Antibody variants against a Ferrovum histidine kinase domain protein

The target is a signal transduction histidine kinase dimerisation/phosphoacceptor domain-containing protein from Ferrovum, modelled with this sequence: MMPESQLTSSLDHELRTPLAAIQGFVALLQEGGGSASEEREYLLLIARSAQRLQTLLDQHRVFLRQIRTEVD

The starting binder is an antibody Fv: VH: EVQLVQSGAEVKKPGSSVKVSCKASGGSLRFGAYSWVRQAPGQGLEWMGGIFLVFGFVNYAQKFQGRVTITADESTSTAYMELSSLRSEDTAVYYCARQAFSRSEEDIWGQGTLVTVSS VL: NFMLTQPHSVSESPGKTVTISCTRSSGSIGDYPVYWYQQRPGSAPTTVIYRDTNRSSGVPDRFSGSIDSSSNSASLTISGLKTEDEADYYCQSEEQFFTNPVFGGGTKLTVL

The predicted pose of the binder on its target:
Amino acid sequence: MMPESQLTSSLDHELRTPLAAIQGFVALLQEGGGSASEEREYLLLIARSAQRLQTLLDQHRVFLRQIRTEVD
Amino acid sequence: EVQLVQSGAEVKKPGSSVKVSCKASGGSLRFGAYSWVRQAPGQGLEWMGGIFLVFGFVNYAQKFQGRVTITADESTSTAYMELSSLRSEDTAVYYCARQAFSRSEEDIWGQGTLVTVSS
Amino acid sequence: NFMLTQPHSVSESPGKTVTISCTRSSGSIGDYPVYWYQQRPGSAPTTVIYRDTNRSSGVPDRFSGSIDSSSNSASLTISGLKTEDEADYYCQSEEQFFTNPVFGGGTKLTVL
């Protein structure tokens, strides 16, 4: 079992990855210049990254609730 | 077409560092994920880390955390991997590889760089 | 964190069909793309299948990739085997697109 501080740092890193991907692909879409097919791929990857973020939040619900309780 | 050209073979002493380059000819580092993968003699492929310029971060495999540094120079379209505190078990071929974000571009591998760590 | 398990070796005669499996230990194989790499002796790997079923440019259509959700595995199928197909084959998957790849242990294909 990981220490609480190490687990909190690991969860933060796990959440930042899909968020960064969403932001990066949005930036590529905003720049334009891609084909319609490329833009559809970027939208798909955004959707899958958002789904990954939701999955991580669901998997760590108990831990996140514990952190919130201790901070409050 | 993008090609990945890596720096030449190196012979290193234990405890030293090595820095391997990977130049993306004919393309931009922004449009793909660039990974470093190594292969020890007779062994399989082992992911070390990757750089994701459009995402704004670098990610490392836990095994290499603290010993590996991955950077890039966008002006020269070159990625770098530096491995420190070399040991004999770090003797391997080091590959860079790009996974393109778009299906219209190919995933490609560099030719590999042999790093030999011996006393 | 998950593992991808491949058979250590497979062999088959020229002209026949071989299937190399890649089983994911946790998480759904279908949730993230699977890649297949070919590595001939002394050479760098090359991508033969990307994102589950797509062949890379120049890869013959006798190479195909598939996903089986019931066994939580991916497969590389090579029909009409040729001696030039003799190589090591690696699968790869991830938990986040592009950023957390895991490789299978590799499969040595021998063509008799």

The site is helical. One stretch of the target runs from Glu14 to Glu31 and includes Thr17, Ala20, Ala21, Gly24, Phe25 and Leu28; another carries Glu38, Glu41, Tyr42, Leu45, Arg48 and Arg52. Binder residues take the prefix H: or L: for the heavy or light chain, and target residues have none. Numbering is sequential along each chain and follows no antibody scheme. All structures and binding effects described here are computed estimates, which only experiments could confirm.

Each trial modifies the incumbent, the best design so far. Initially this is the starting Fv, which cannot be placed reliably on the target.

Trial 1 changes H:arginine 30 to tyrosine in CDR-H1, the first heavy-chain binding loop, where the arginine has no assignable partner. The modelled interface deteriorates, and the change is dropped. A positive charge gives way to an aromatic ring, but placement remains uncertain, so no contact explains the result.

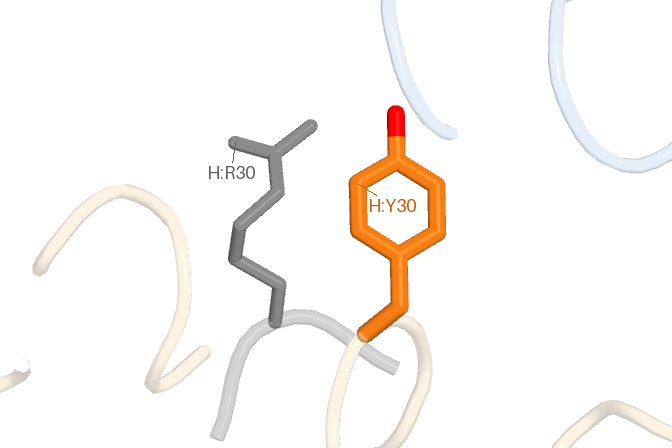
H:arginine 30 to tyrosine, with the old binder overlaid on the new pose; close-ups show old side chains gray, new ones orange and target residues blue, though none is near enough to draw here. In every panel, a dashed line is a polar contact in that particular model; the text goes by what most predictions agree on, which may be fewer bonds.

Trial 2 changes H:asparagine 59 to serine in CDR-H2, again with no known contacts beforehand. The modelled interface is essentially unchanged, and the starting design stays. Exchanging one small polar side chain for another leaves the binding orientation unresolved.

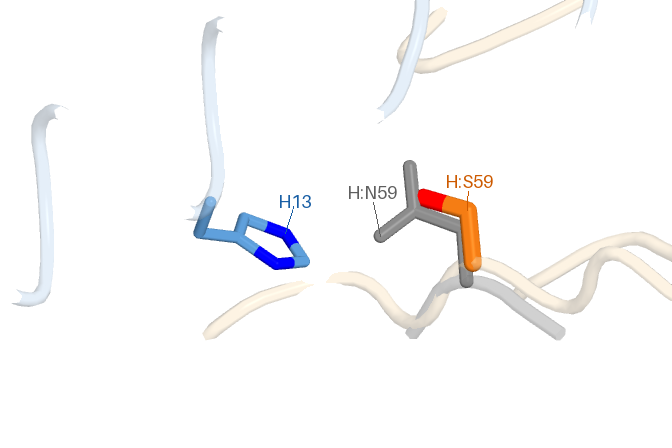
H:asparagine 59 to serine, shown with target His13.

Trial 3 changes H:phenylalanine 31 to lysine in CDR-H1, where the ring's partners are likewise undefined. The modelled interface improves, and this variant becomes the incumbent. The Fv now has an interpretable position, with H:Lys31 grazing Glu38 and Tyr42. So light a contact is an incomplete explanation, but a flexible, positive side chain plausibly suits the acidic surroundings of Glu38 better than a hydrophobic ring.

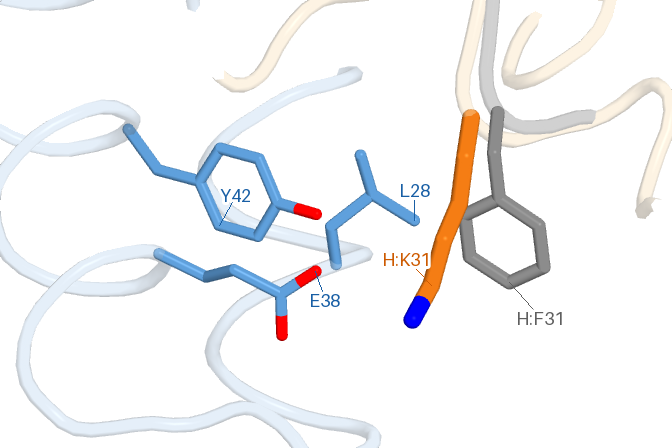
H:phenylalanine 31 to lysine, with target Leu28, Glu38 and Tyr42.

Trial 4 combines H:arginine 30 to tyrosine with L:tyrosine 32 to leucine in CDR-L1. In the incumbent, H:Arg30 forms a salt bridge with Glu31, and L:Tyr32 hydrogen-bonds to Arg52. With this pair the modelled interface deteriorates, so neither is kept. The variant has no dependable placement. Tyrosine cannot supply the charge, nor leucine the hydroxyl, and either loss could contribute.

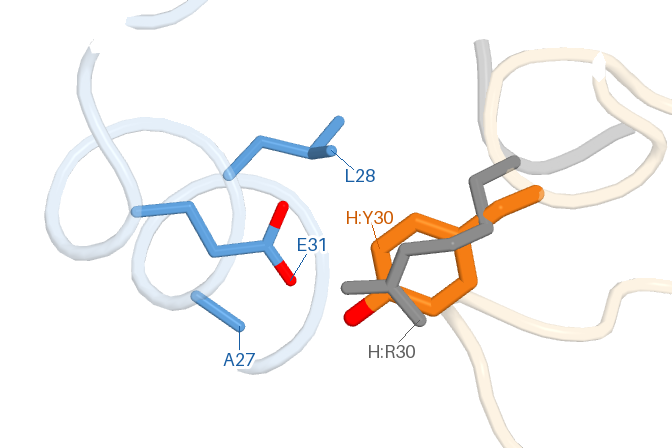
H:arginine 30 to tyrosine, with target Ala27, Leu28 and Glu31.

Trial 5 changes H:arginine 30 to asparagine and, in CDR-H3, H:phenylalanine 101 to tryptophan. The arginine pairs with Glu31, while the phenylalanine rests against Phe25 and Leu28. The modelled interface deteriorates sharply, and the incumbent stands. Placement again becomes uncertain. The missing charge, a ring too large for the hydrophobic patch, or both may be responsible.

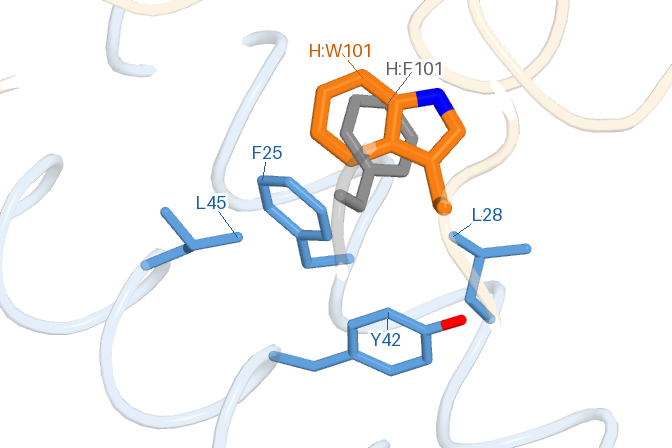
H:phenylalanine 101 to tryptophan, with target Phe25, Leu28, Tyr42 and Leu45.

Trial 6 changes L:proline 33 to phenylalanine in CDR-L1 and L:phenylalanine 97 to leucine in CDR-L3. The proline makes no consistent target contact, whereas L:Phe97 lies against Leu45 and Arg48. Together they improve the modelled interface, and both are carried forward. L:Phe33 now covers Leu45 and Arg48, and L:Leu97 retains contact with Leu45. Nearby, the backbone of L:Asp31 gains a hydrogen bond to Arg48, while L:Gln96 trades contact with Pro18 for hydrogen bonds to Arg52 and the Glu14 backbone. Moving the ring between loops may seat the light chain better, though neither change can be credited alone.

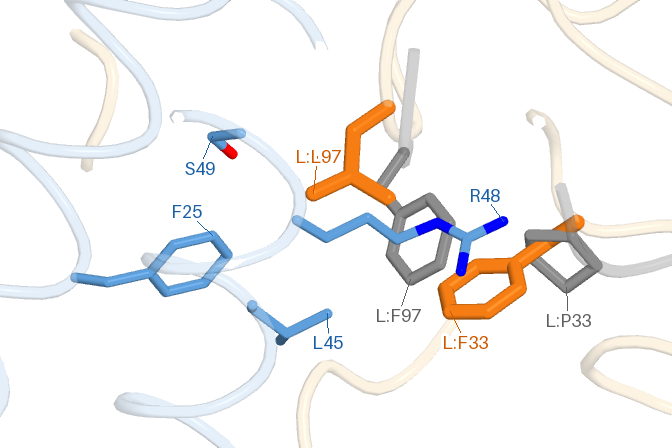
L:phenylalanine 97 to leucine and L:proline 33 to phenylalanine, with target Phe25, Leu45, Arg48 and Ser49.

Trial 7 changes H:phenylalanine 57 to threonine in CDR-H2, where the ring lies across Thr17 and Ala20. The modelled interface deteriorates, and phenylalanine is retained. Threonine only brushes Ala20. Reduced packing may matter, as may the introduction of a polar, branched side chain into this loop.

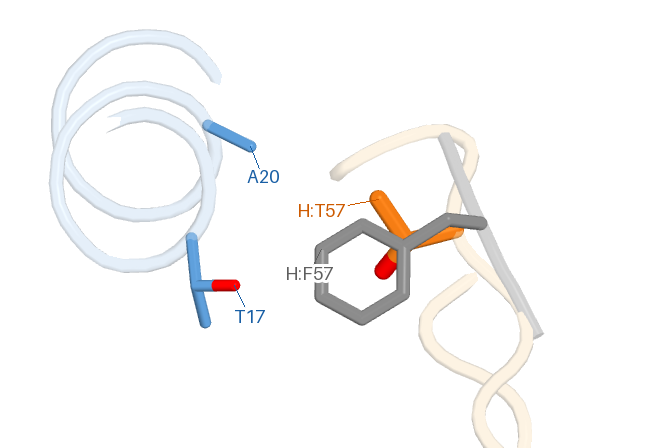
H:phenylalanine 57 to threonine, with target Thr17 and Ala20.

Trial 8 changes H:lysine 31 to tryptophan, replacing a residue in marginal contact with Glu38 and Tyr42. A large deterioration of the modelled interface follows, and lysine stays. The Fv loses its defined orientation, echoing the start, which had phenylalanine here. This position appears to prefer a positive charge to aromatic bulk, even when its direct contacts look slight.

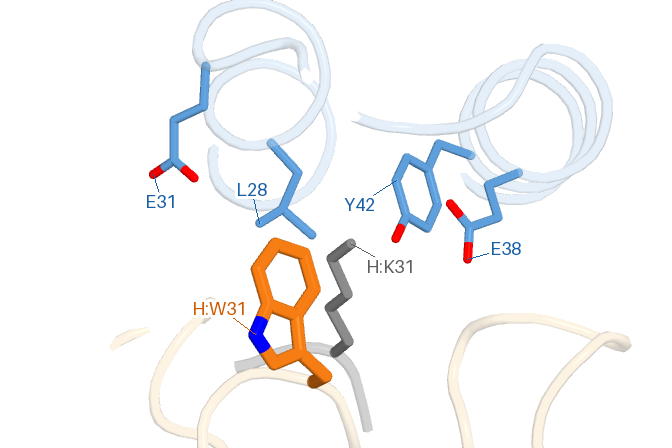
H:lysine 31 to tryptophan, with target Leu28, Glu31, Glu38 and Tyr42.

Trial 9 pairs H:phenylalanine 57 to threonine with H:arginine 103 to proline in CDR-H3. The ring contacts Thr17 and Ala20, and the arginine lies along Glu41 and forms a salt bridge with it. The modelled interface deteriorates, and both changes are discarded. H:Thr57 scarcely reaches Ala20, and H:Pro103 meets Glu41 without the charge pairing. Since the threonine is unfavorable by itself, the proline's effect is unclear.

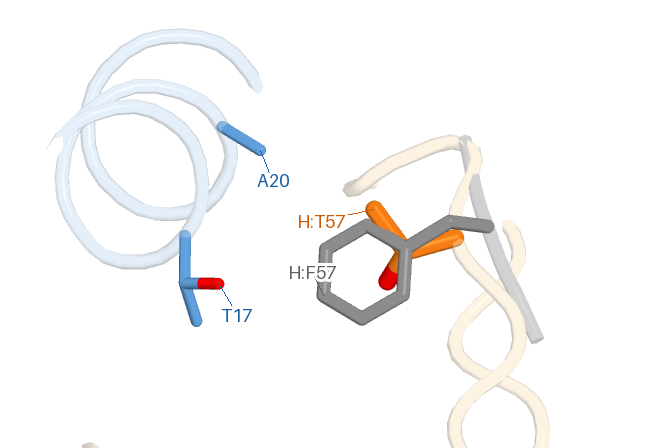
H:phenylalanine 57 to threonine in the paired variant, with target Thr17 and Ala20.

Trial 10 changes H:phenylalanine 52 to valine in CDR-H2 and L:tyrosine 32 to phenylalanine. H:Phe52 has no persistent target partner, and L:Tyr32 hydrogen-bonds to Arg52. Here the modelled interface improves, and both changes enter the incumbent. H:Val52 also lacks a steady contact, while L:Phe32 leans against Arg52, so the hydroxyl is dispensable in this setting. The gain could come from the ring's fit against arginine or from an indirect effect of valine on its loop.

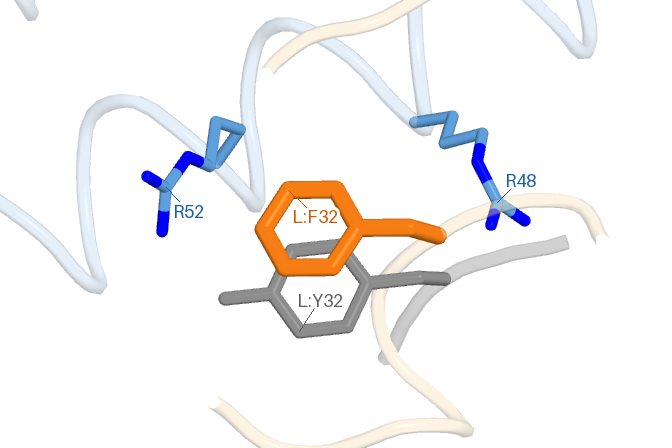
L:tyrosine 32 to phenylalanine, with target Arg48 and Arg52.

Trial 11 changes H:phenylalanine 57 to alanine and L:glutamine 96 to asparagine in CDR-L3. The ring covers Thr17 and Ala20; the glutamine touches Thr17 and hydrogen-bonds to Arg52 and the Glu14 backbone. The modelled interface holds roughly level, and the incumbent remains. H:Ala57 has no stable contact, and the shorter L:Asn96 keeps Thr17 and Arg52 but loses Glu14. Meanwhile, the L:Glu95 backbone gains a hydrogen bond to Arg52, and L:Leu97 reaches Arg48. These additions may offset the losses, or position H:57 may simply tolerate alanine better than threonine.

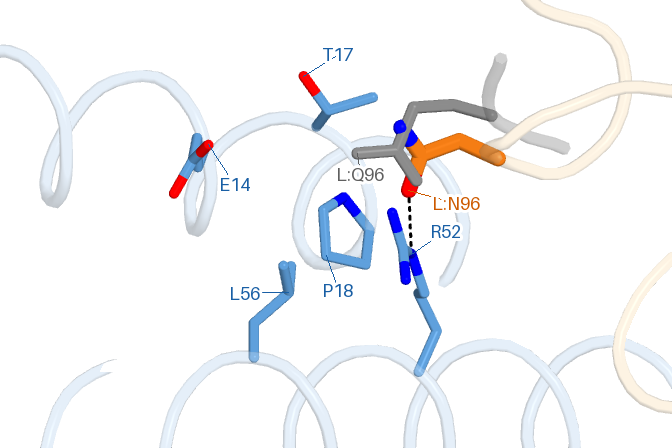
L:glutamine 96 to asparagine, with target Glu14, Thr17, Pro18, Arg52 and Leu56.

Trial 12 changes L:aspartate 31 to glutamine in CDR-L1, at a residue whose backbone hydrogen-bonds to Arg48. There is no appreciable shift in the modelled interface, and the change is not adopted. Glutamine makes the same bond, which probably explains the tolerance: a main-chain interaction need not depend on the side chain.

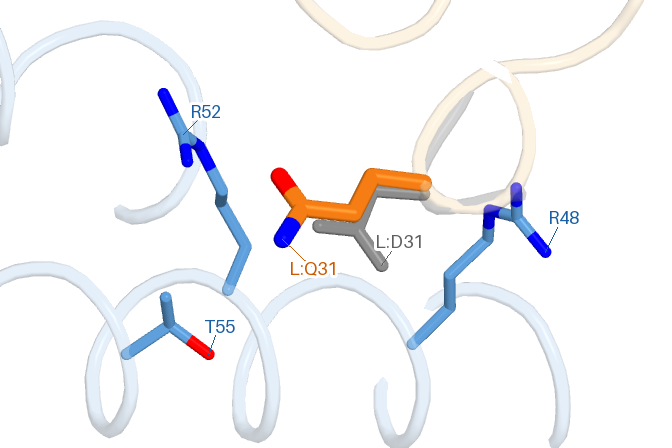
L:aspartate 31 to glutamine, with target Arg48, Arg52 and Thr55.

Trial 13 changes H:lysine 31 to valine and H:phenylalanine 55 to valine, the latter in CDR-H2. In the current incumbent, the lysine forms a salt bridge with Glu38, and the ring spans Ala20, Ala21 and Phe25. The modelled interface deteriorates severely, and the pair is rejected. H:Val31 only skims Tyr42, and H:Val55 contacts Ala20 alone. Both lost charge pairing and reduced hydrophobic coverage are plausible causes, in unknown proportions.

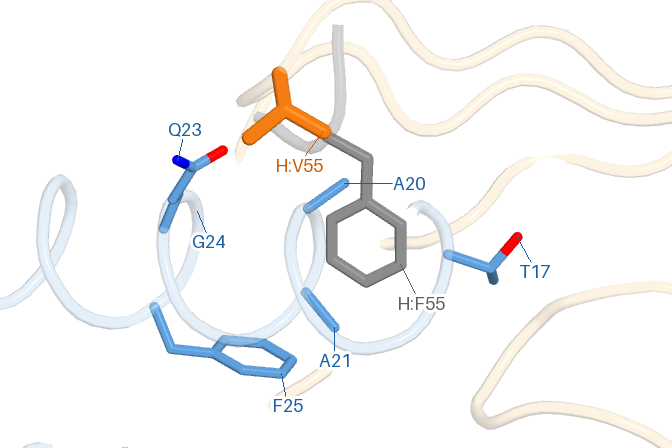
H:phenylalanine 55 to valine, with target residues including Ala20, Ala21, Gly24 and Phe25.

Trial 14 changes L:phenylalanine 32 to tryptophan, enlarging the ring that rests on Arg52. This leaves the modelled interface about where it was, so phenylalanine stays. Tryptophan also lies against Arg52, although L:Gln96 loses its hydrogen bond to that residue. The position seems to accommodate a larger aromatic face without net benefit.

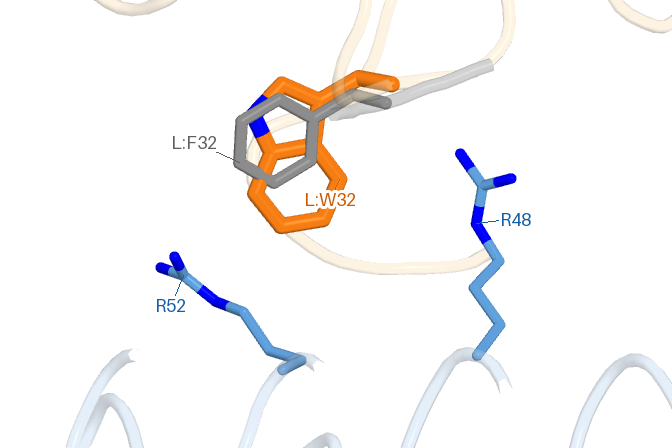
L:phenylalanine 32 to tryptophan, with target Arg48 and Arg52.

Trial 15 combines H:phenylalanine 55 to arginine with L:glycine 30 to glutamine in CDR-L1. The ring covers Ala20, Ala21 and Phe25, while the glycine makes only glancing contact with Arg48. The modelled interface deteriorates greatly, and neither change is kept. H:Arg55 still meets both alanines and hydrogen-bonds to the Thr17 backbone, but it loses Phe25, and H:Phe57 loses Thr17. L:Gln30 remains marginal to Arg48. The contacts suggest a penalty for putting charge on a nonpolar patch, though replacing glycine could also strain its loop.

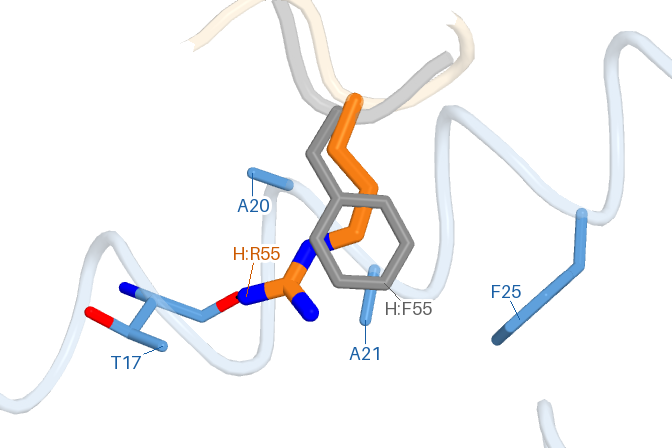
H:phenylalanine 55 to arginine, with target Thr17, Ala20, Ala21 and Phe25.

Trial 16 changes H:valine 54 to alanine in CDR-H2, where valine sits against Gly24 and Leu28. The modelled interface is little altered, and valine is retained. Alanine makes only faint contact with Ala20, Gly24 and Leu28, but H:Arg30 now reaches Leu28 and may compensate.

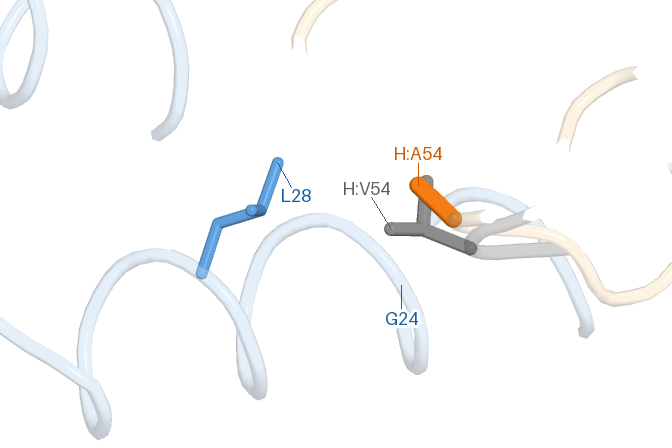
H:valine 54 to alanine, with target Gly24 and Leu28.

The best design of the series is the variant from trial 10: VH: EVQLVQSGAEVKKPGSSVKVSCKASGGSLRKGAYSWVRQAPGQGLEWMGGIVLVFGFVNYAQKFQGRVTITADESTSTAYMELSSLRSEDTAVYYCARQAFSRSEEDIWGQGTLVTVSS VL: NFMLTQPHSVSESPGKTVTISCTRSSGSIGDFFVYWYQQRPGSAPTTVIYRDTNRSSGVPDRFSGSIDSSSNSASLTISGLKTEDEADYYCQSEEQLFTNPVFGGGTKLTVL

It differs from the start in carrying H:Lys31, H:Val52, L:Phe32, L:Phe33 and L:Leu97. Its modelled interface is greatly improved over the starting one and is predicted with moderate confidence.

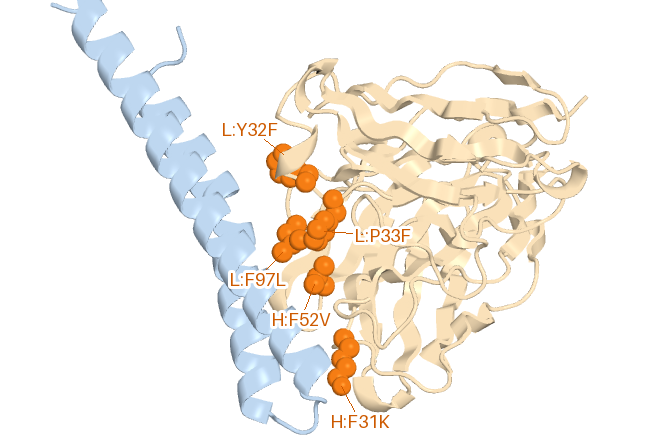
The whole final complex, with the target pale blue, the binder pale orange and side chains that differ from the start as orange spheres.

The predictions favor a hydrophobic center flanked by matched charges. H:Phe55, H:Phe101 and L:Phe98 gather around target Phe25, with H:Phe55 also covering Ala20 and Ala21. L:Phe33 and L:Leu97, favored as a pair, meet Leu45, and an aromatic ring at L:32, either phenylalanine or tryptophan, lies against Arg52. On the acidic side, H:Arg30 and H:Lys31 pair with Glu31 and Glu38, and single changes support a positive residue over an aromatic one at both positions. There is more latitude at L:31, which bonds through its backbone, and at H:54, which accepts valine or alanine. An amide at L:96 offers a hydrogen bond to Arg52.

The predictions disfavor aromatic residues at H:30 or H:31 and threonine at H:57. On the less certain evidence of paired changes, they also argue against a small or charged residue at H:55, tryptophan at H:101 and leucine at L:32.